Side-chain swaps in a nanobody directed at a Loktanella arginine transporter

The target is an arginine transporter from Loktanella, possibly a single domain of it: MRIIFLGLALVTLNSCGAGVRGEMGKACMASGRSAANSALCSCVQKTANGTLTNRDQKLASTFFEDPQKAQDIRQSDSSTHEAFWTRYRKFTGQAERSCR

The starting nanobody, numbered sequentially rather than by an antibody scheme, is: DVQLVESGGGLVQAGGSLRLSCAASGFTFSDYMLYWGRQAPGKGREWVSGIFPDPDRTAYASSVKGRFTISRDNAKNTLYLQMNNLKPEDTALYYCVKLKDGLSGLGLFNEGSWYWGQGTQVTVSS

The two are predicted to dock like this:
């Protein structure tokens, strides 16, 4: 009973914890903008889950505090950075359409 | 309608200073992050500096940090950029930016998400 209950609870918590508690959702909530709220930032996180890898999301979440990093990637000739930037633009475009 | 009107550009010698202004209307100014961008001849648009609704929270591109100071006057709906120790590589059309959506700064690097003005030219001669 204890082991099965703990296992189910852990699986459920892991699946349900992606909203505003994900990297993008947390960064969104921390932005300090008047439009930032749990509904918007949940939508941003959900959109990120469908458009960005977990690695992408960790990188993109740093752009709130360090816009220079995003600018460096945008201006980079690296094929890795160009591929990331393509996925990132798809994410921001989809979030703009879906989250307001 | 969102309107952003930049002013204060001009011709200045290297080492000089300029102060740019951006008069804003058509939105609740104090609620939004605002940004300065620039575009040098033949180059893409570049983020220069940003300021939060809290005026003490600012960010700068590495190329201007320590030389430029962004500020805002929420009572006058005006954004400022104090540019000191200007260099020839600072020559560009400077414009202020408001994002179209409330996406917490994420649209800053998606150019389709920007409102911007016509810009004010800054030319730094050597």
């Amino acid at each position: 009973m204890r082991i099965i209950f703990l296992g189910l609870a852990l699986v459920t918590l892991n699946s349900c914890g992606a909203g505003v508690r994900g990297e993008m959702g947390k960064a969104c909530m921390a932005s300090g903008r008047s439009a930032a709220n749990s509904a918007l930032c949940s939508c941003v996180q959900k959109t990120a889950n469908g458009t960005l890898t977990n690695r992408d999301q960790k990188l993109a979440s740093t752009f709130f505090e360090d816009p220079q990093k995003a600018q460096d990637i945008r201006q980079s000739d690296s094929s890795t950075h160009e591929a990331f930037w393509t996925r990132y633009r798809k994410f921001t475009g989809q979030a703009e359409r879906s989250c307001r | 309608d969102v309107q952003l009107v930049e002013s204060g550009g001009g011709l200045v010698q290297a080492g000089g200073s300029l102060r740019l202004s951006c008069a804003a209307s058509g939105f609740t100014f104090s609620d939004y992050m605002l940004y300065w961008g620039r575009q040098a001849p033949g180059k893409g648009r570049e983020w220069v500096s940003g300021i939060f609704p809290d005026p003490d929270r600012t960010a700068y591109a590495s190329s201007v940090k320590g030389r430029f100071t962004i500020s805002r006057d929420n009572a006058k709906n005006t954004l400022y950029l104090q540019m000191n120790n200007l260099k020839p590589e600072d020559t560009a059309l400077y414009y202020c930016v408001k994002l179209k959506d409330g996406l917490s700064g994420l649209g800053l690097f998606n150019e389709g998400s920007w409102y911007w003005g016509q810009g004010t030219q800054v030319t730094v001669s050597s």

All structures and binding effects here are predictions, and experiments might show something different.

The first variant swaps the binder's phenylalanine 109 to leucine and serine 113 to asparagine, both in CDR3. In simulations of the complex, it is predicted to bind less favorably than the starting design. Phe109 lies against the target's Pro67, Ala70, Gln71 and Trp85, while Ser113 hydrogen-bonds to target Glu96. The variant cannot be placed reliably, so its own contacts are unknown, and the starting sequence remains the working design.

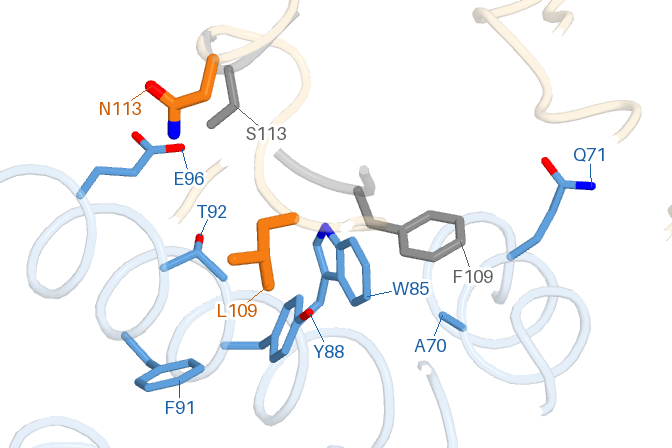
Phenylalanine 109 to leucine and serine 113 to asparagine, overlaid on the earlier pose, with old side chains gray, new ones orange and target residues, including Trp85 and Glu96, blue. Throughout, dashed lines are the polar contacts of just the one model drawn; the text follows the consensus of the predictions, so the two can differ.

Next come aspartate 31 to asparagine in CDR1 and arginine 57 to tyrosine in CDR2. On this prediction, the pair would make binding weaker. Asp31 has no lasting contact, and Arg57 only grazes the target's Ala30, Ser31 and Glu65. These marginal contacts do not explain the loss, and the variant's position is uncertain.

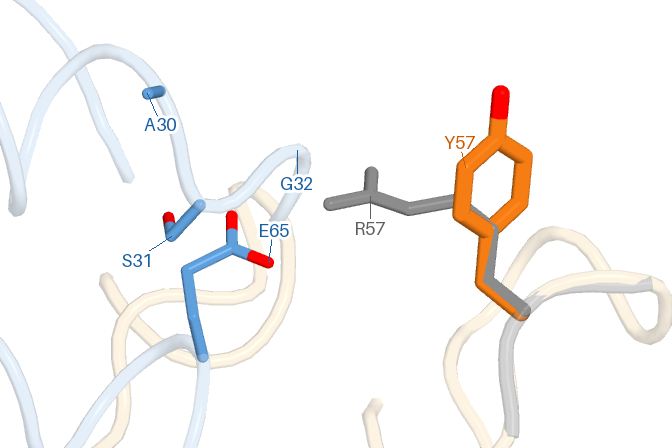
Arginine 57 to tyrosine, overlaid on the earlier pose near target Ala30, Ser31 and Glu65.

Swapping phenylalanine 109 to aspartate, on its own, reduces predicted binding relative to the working design. No dependable model of the complex emerges. A small, charged carboxylate is presumably a poor substitute for the ring that covers the target's Pro67 and Trp85 in this arrangement.

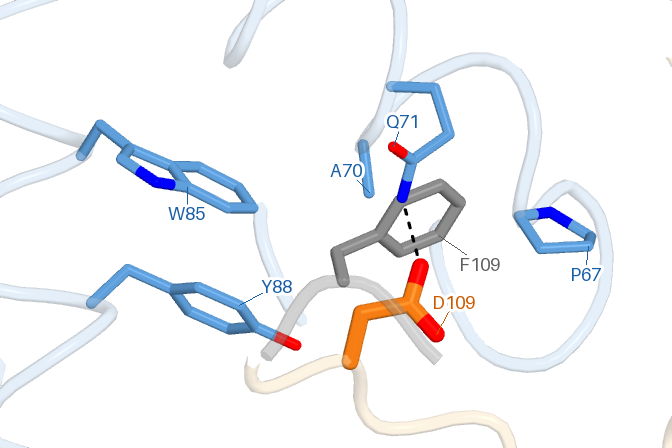
Phenylalanine 109 to aspartate, beside target Pro67, Gln71 and Trp85.

With serine 104 to threonine and phenylalanine 109 to isoleucine, the nanobody is predicted to bind less favorably than the working design. Ser104, in CDR3, sits against the target's Cys28 and Phe64 and hydrogen-bonds to its Ser31. Both replacements branch close to the backbone and may fit awkwardly, but the new geometry is unresolved and neither can be singled out.

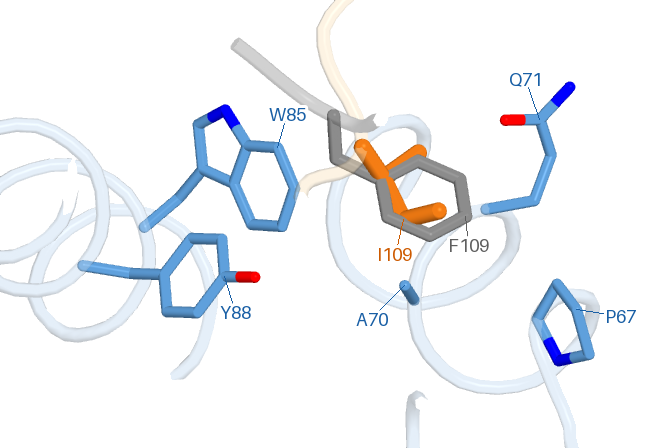
Phenylalanine 109 to isoleucine, beside target Pro67, Ala70 and Trp85.

Leucine 99 to proline together with phenylalanine 109 to tyrosine would, by prediction, weaken binding. Leu99, in CDR3, has no stable hold on the target, although proline could distort the loop. Tyrosine keeps the aromatic ring but adds a hydroxyl that the patch around target Trp85 may not accommodate. Without a trustworthy structure, both explanations remain conjecture.

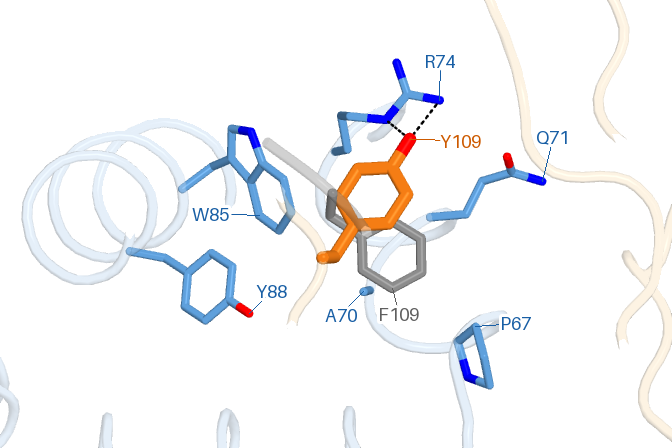
Phenylalanine 109 to tyrosine, near target Gln71, Arg74 and Trp85.

Another variant combines proline 53 to glycine, serine 104 to glycine and leucine 106 to aspartate. Its computed effect is a large reduction in binding, with no settled placement. Pro53, in CDR2, merely brushes target Gly32, whereas Leu106, in CDR3, nestles among the target's Val44, Phe64 and Phe91. Burying a charge there is probably costly, though the glycines also loosen the loops and remove the hydroxyl of Ser104.

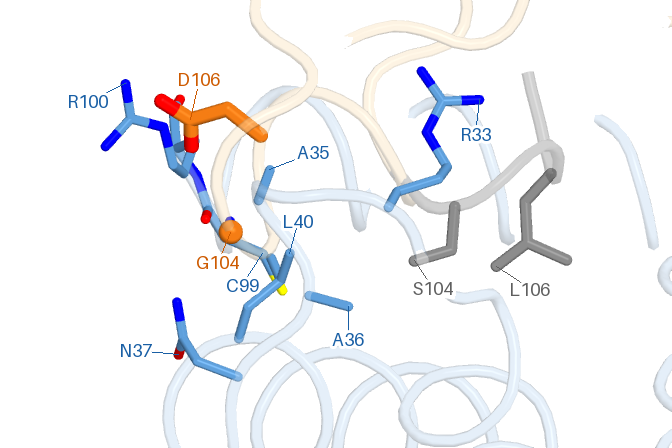
Leucine 106 to aspartate and serine 104 to glycine, overlaid on the earlier pose, with target Arg33, Asn37 and Leu40.

Aspartate 31 to glutamate and leucine 106 to phenylalanine give a variant that is predicted to bind more favorably and becomes the working design. Glu31, like the aspartate, finds no regular partner. Phe106 keeps the leucine's packing and its backbone hydrogen bond to target Tyr88, and also reaches the target's Met24 and Cys28. Nearby, binder Leu103 gains contact with target Thr92. Fuller occupation of a hydrophobic pocket is a plausible reason, although the two swaps are not tested apart.

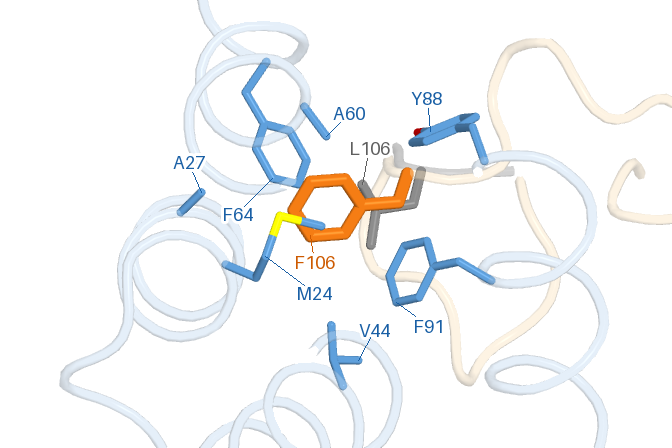
Leucine 106 to phenylalanine, among target Met24, Val44, Phe64 and Phe91.

Leucine 103 to valine and leucine 108 to tyrosine, both in CDR3, are predicted to make binding weaker. Leu103 rests on the target's Thr92, Ala95 and Glu96, and Leu108 on its Pro67. Valine may fall short of the helix, or tyrosine may crowd its site, but the variant's orientation is too uncertain to tell.

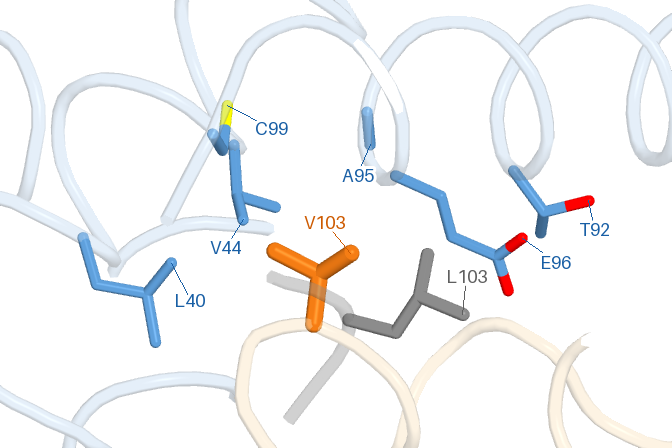
Leucine 103 to valine, near target Thr92, Ala95 and Glu96.

What leucine 108 to phenylalanine and phenylalanine 109 to aspartate do to predicted binding is improve it, and both are carried forward. Phe108 has no steady contact in place of the leucine's with target Pro67, and Asp109 gives up the old ring's packing, only skimming target Arg74. The nanobody shifts, however. In CDR1, Met33 now meets target Ser31, while Tyr35 lies against target Phe64 and hydrogen-bonds to its backbone. Framework Arg45, Trp47 and Ser62 lose backbone hydrogen bonds to the target's Arg74, Gln71 and Gln68. Since Asp109 alone is predicted to be unfavorable in the starting design, its effect appears to depend on its neighbors and on the pose.

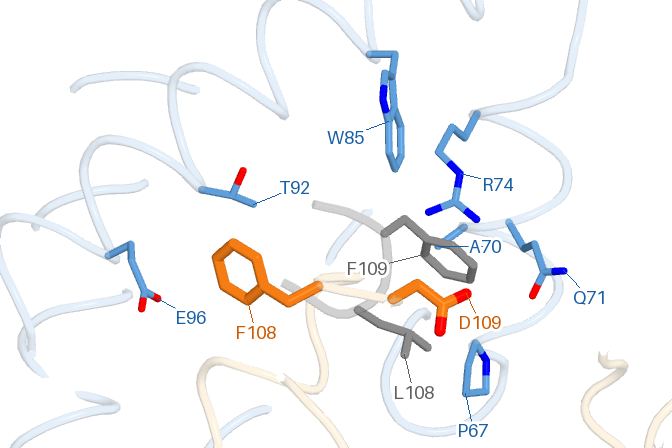
Leucine 108 to phenylalanine and phenylalanine 109 to aspartate, with target Pro67, Arg74 and Trp85.

The variant with aspartate 54 to tryptophan and glycine 107 to leucine is expected to bind far less favorably. Asp54, in CDR2, has no consistent contact, and Gly107, in CDR3, scarcely reaches target Tyr88. Both swaps add bulk, but no convincing complex results, and the old contacts do not account for so large a loss.

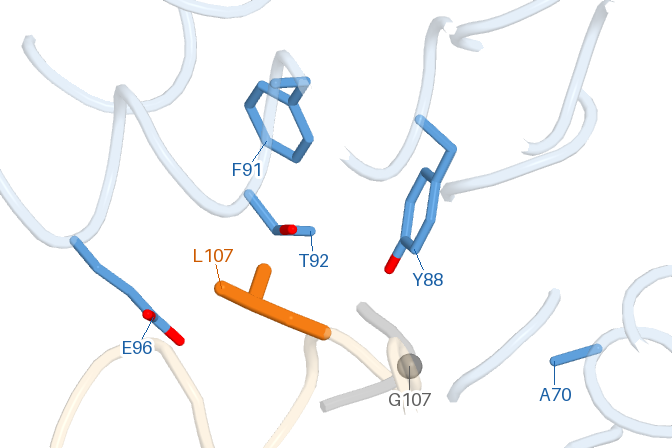
Glycine 107 to leucine, near target Tyr88, Thr92 and Glu96.

On the next prediction, leucine 103 to tyrosine and glycine 107 to tyrosine would make binding weaker. Leu103 by now lies along the target's Ala95, Glu96 and Arg100, whereas Tyr103 makes only glancing contact with its Arg33, Leu40 and Cys99. Tyr107 does settle against target Glu96, but this seemingly fails to repay the lost leucine packing.

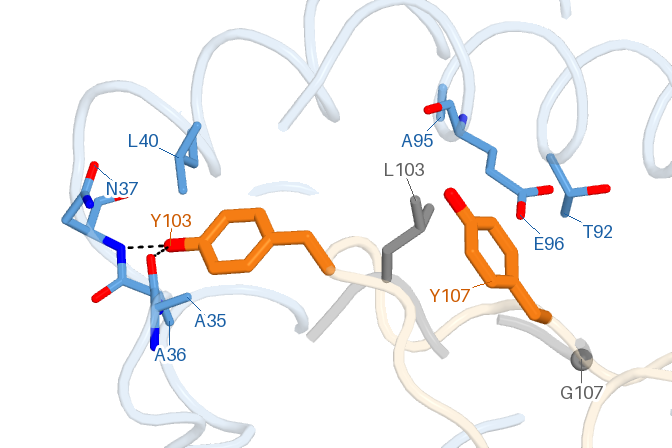
Leucine 103 to tyrosine and glycine 107 to tyrosine, with target Leu40, Ala95 and Glu96.

Glutamate 31 to tryptophan, glycine 102 to leucine and glycine 107 to arginine together improve computed binding, and all three enter the working design. Trp31 retains the backbone-to-backbone hydrogen bond that Glu31 now makes with target Arg33, and adds packing against that residue and the adjacent Ser34. Leu102, in CDR3, covers the target's Cys28, Ser31 and Leu40, where glycine had no firm contact. Arg107 lies along target Thr92 and Glu96, forming a salt bridge with the latter. Elsewhere, binder Pro53 gains packing against target Arg33, and binder Tyr35 loses its packing against target Phe64. Each swap adds contact, so any may contribute.

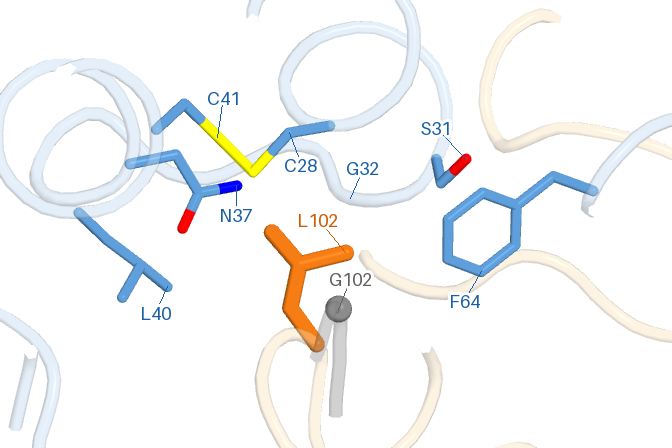
Glycine 102 to leucine, among target Cys28, Ser31 and Leu40.

In the modelled complex, a variant with leucine 102 to phenylalanine and phenylalanine 108 to leucine is predicted to bind less favorably. Phe102 keeps target Leu40 but trades the target's Cys28 and Ser31 for Gly32. In the working design, Phe108 has come to lie against the target's Phe63, Phe64, Pro67 and Ala70, with a backbone hydrogen bond to its Arg74; Leu108 retains only Phe63 and Ala70. Binder Tyr35 regains its packing on target Phe64, while binder Pro53 loses target Arg33. Shape, beyond hydrophobicity alone, appears to matter.

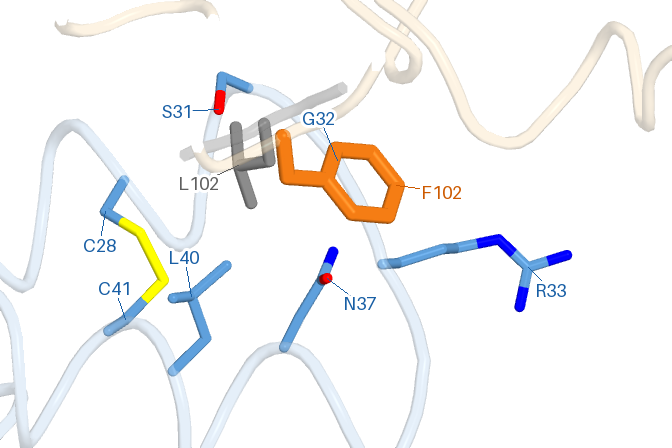
Leucine 102 to phenylalanine, near target Cys28, Ser31, Gly32 and Leu40.

Tryptophan 31 to asparagine, made alone, is predicted to strengthen binding and is kept. Asn31 gives up contact with target Ser34, but preserves the packing and backbone pairing with target Arg33 and adds a side-chain hydrogen bond to that residue's backbone. A small, well-placed amide seems to suit this loop better than a broad ring. The earlier variant containing Asn31 also replaced Arg57 and preceded the shift in pose, so the results do not conflict.

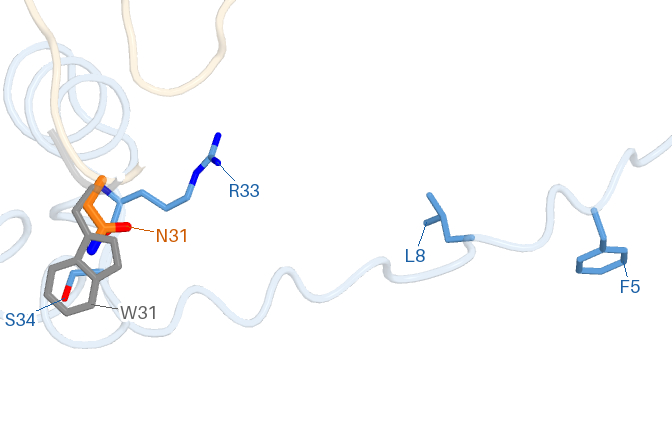
Tryptophan 31 to asparagine, beside target Arg33 and Ser34.

The expected effect of tyrosine 35 to histidine with arginine 57 to threonine is to reduce binding sharply. Tyr35 hydrogen-bonds to the backbone of target Phe64 and leans on target Pro67, while Arg57 now forms a salt bridge with target Glu65. The shorter replacements probably cannot span these gaps, although no reliable structure is available to confirm it.

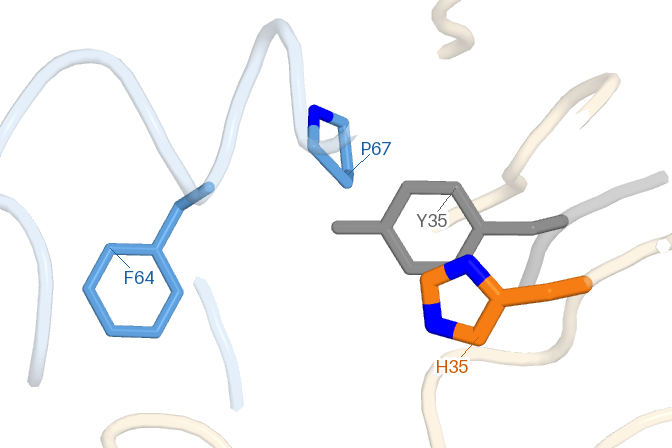
Tyrosine 35 to histidine, beside target Phe64 and Pro67.

With leucine 99 to valine, leucine 103 to isoleucine and glycine 105 to isoleucine, the nanobody's modelled binding is far less favorable. Val99 loses the leucine's faint contact with the target's Ser31 and Phe64, and Ile103 no longer reaches target Arg100. Ile105 presses against target Ser31 and Phe64, where glycine hardly touched the latter. The binder's Leu102, Ser104 and Arg107 gain contacts, but its Asn31 loses the side-chain hydrogen bond to target Arg33, and its Trp47 loses packing on target Gln68 and a hydrogen bond to target Gln71. Added bulk within CDR3 may pry the outer contacts apart.

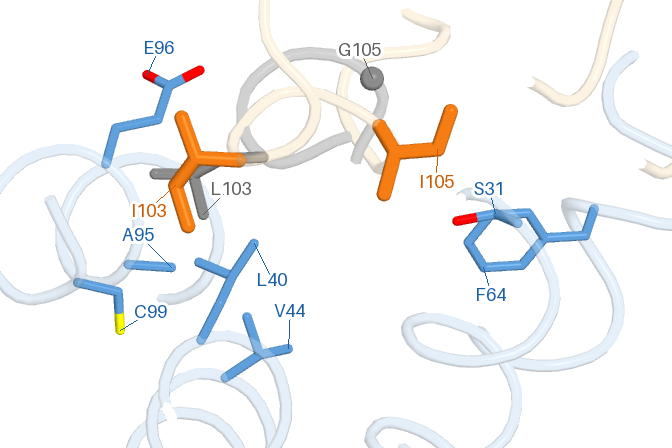
Leucine 103 to isoleucine and glycine 105 to isoleucine, with target Ser31, Leu40, Phe64 and Ala95.

Asparagine 31 to arginine, tyrosine 35 to lysine and aspartate 109 to glycine would, on this prediction, make binding much weaker. The swaps remove the side chains that hydrogen-bond to the target backbone at Arg33 and Phe64, along with a light touch on its Arg74. Binder Arg31 might also repel target Arg33, but the variant cannot be positioned with any assurance.

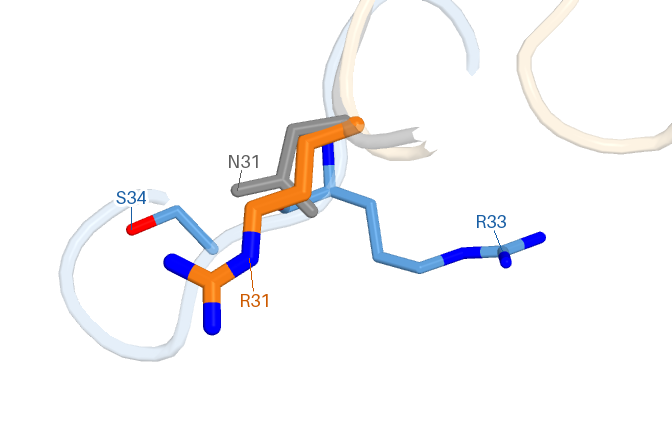
Asparagine 31 to arginine, overlaid on the earlier pose beside target Arg33 and Ser34.

The best design overall is the one produced by tryptophan 31 to asparagine. It differs from the start in carrying Asn31, Leu102, Phe106, Arg107, Phe108 and Asp109, and is predicted to bind far more favorably, through a confidently modelled interface.

Its sequence is: DVQLVESGGGLVQAGGSLRLSCAASGFTFSNYMLYWGRQAPGKGREWVSGIFPDPDRTAYASSVKGRFTISRDNAKNTLYLQMNNLKPEDTALYYCVKLKDLLSGFRFDNEGSWYWGQGTQVTVSS

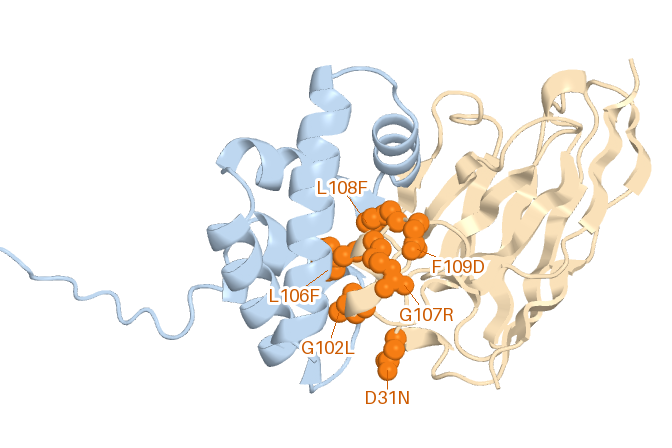
The final complex, with the target pale blue, the binder pale orange and side chains that differ from the start as orange spheres.

Against this target, the predictions favor a hydrophobic CDR3 with side chains matched to each site. Phenylalanine at 106 occupies the pocket formed by the target's Met24, Cys28, Val44, Phe64 and Phe91, and phenylalanine at 108 covers the patch around its Phe63, Pro67 and Ala70. Leucines at 102 and 103 suit the surface around target Leu40. Because these residues are varied only in combination, their individual roles remain inferences.

Around that core, the predictions favor polar groups with the reach to meet specific partners: asparagine at 31 and tyrosine at 35 for the target backbone at Arg33 and Phe64, and arginines at 57 and 107 for its Glu65 and Glu96. The binder's Met33, Trp47, Phe52 and Pro53 supply further packing. Phenylalanine at 109 is preferred in the starting pose but dispensable in the shifted one.

The disfavored combinations put a charge at 106, replace the leucines at 102 or 103 with aromatic or beta-branched residues, add bulk at 54 or 105, or remove Tyr35 and Arg57. Extra local contact is not enough in these models, and is best avoided when it comes at the expense of hydrogen bonds at the edge of the interface.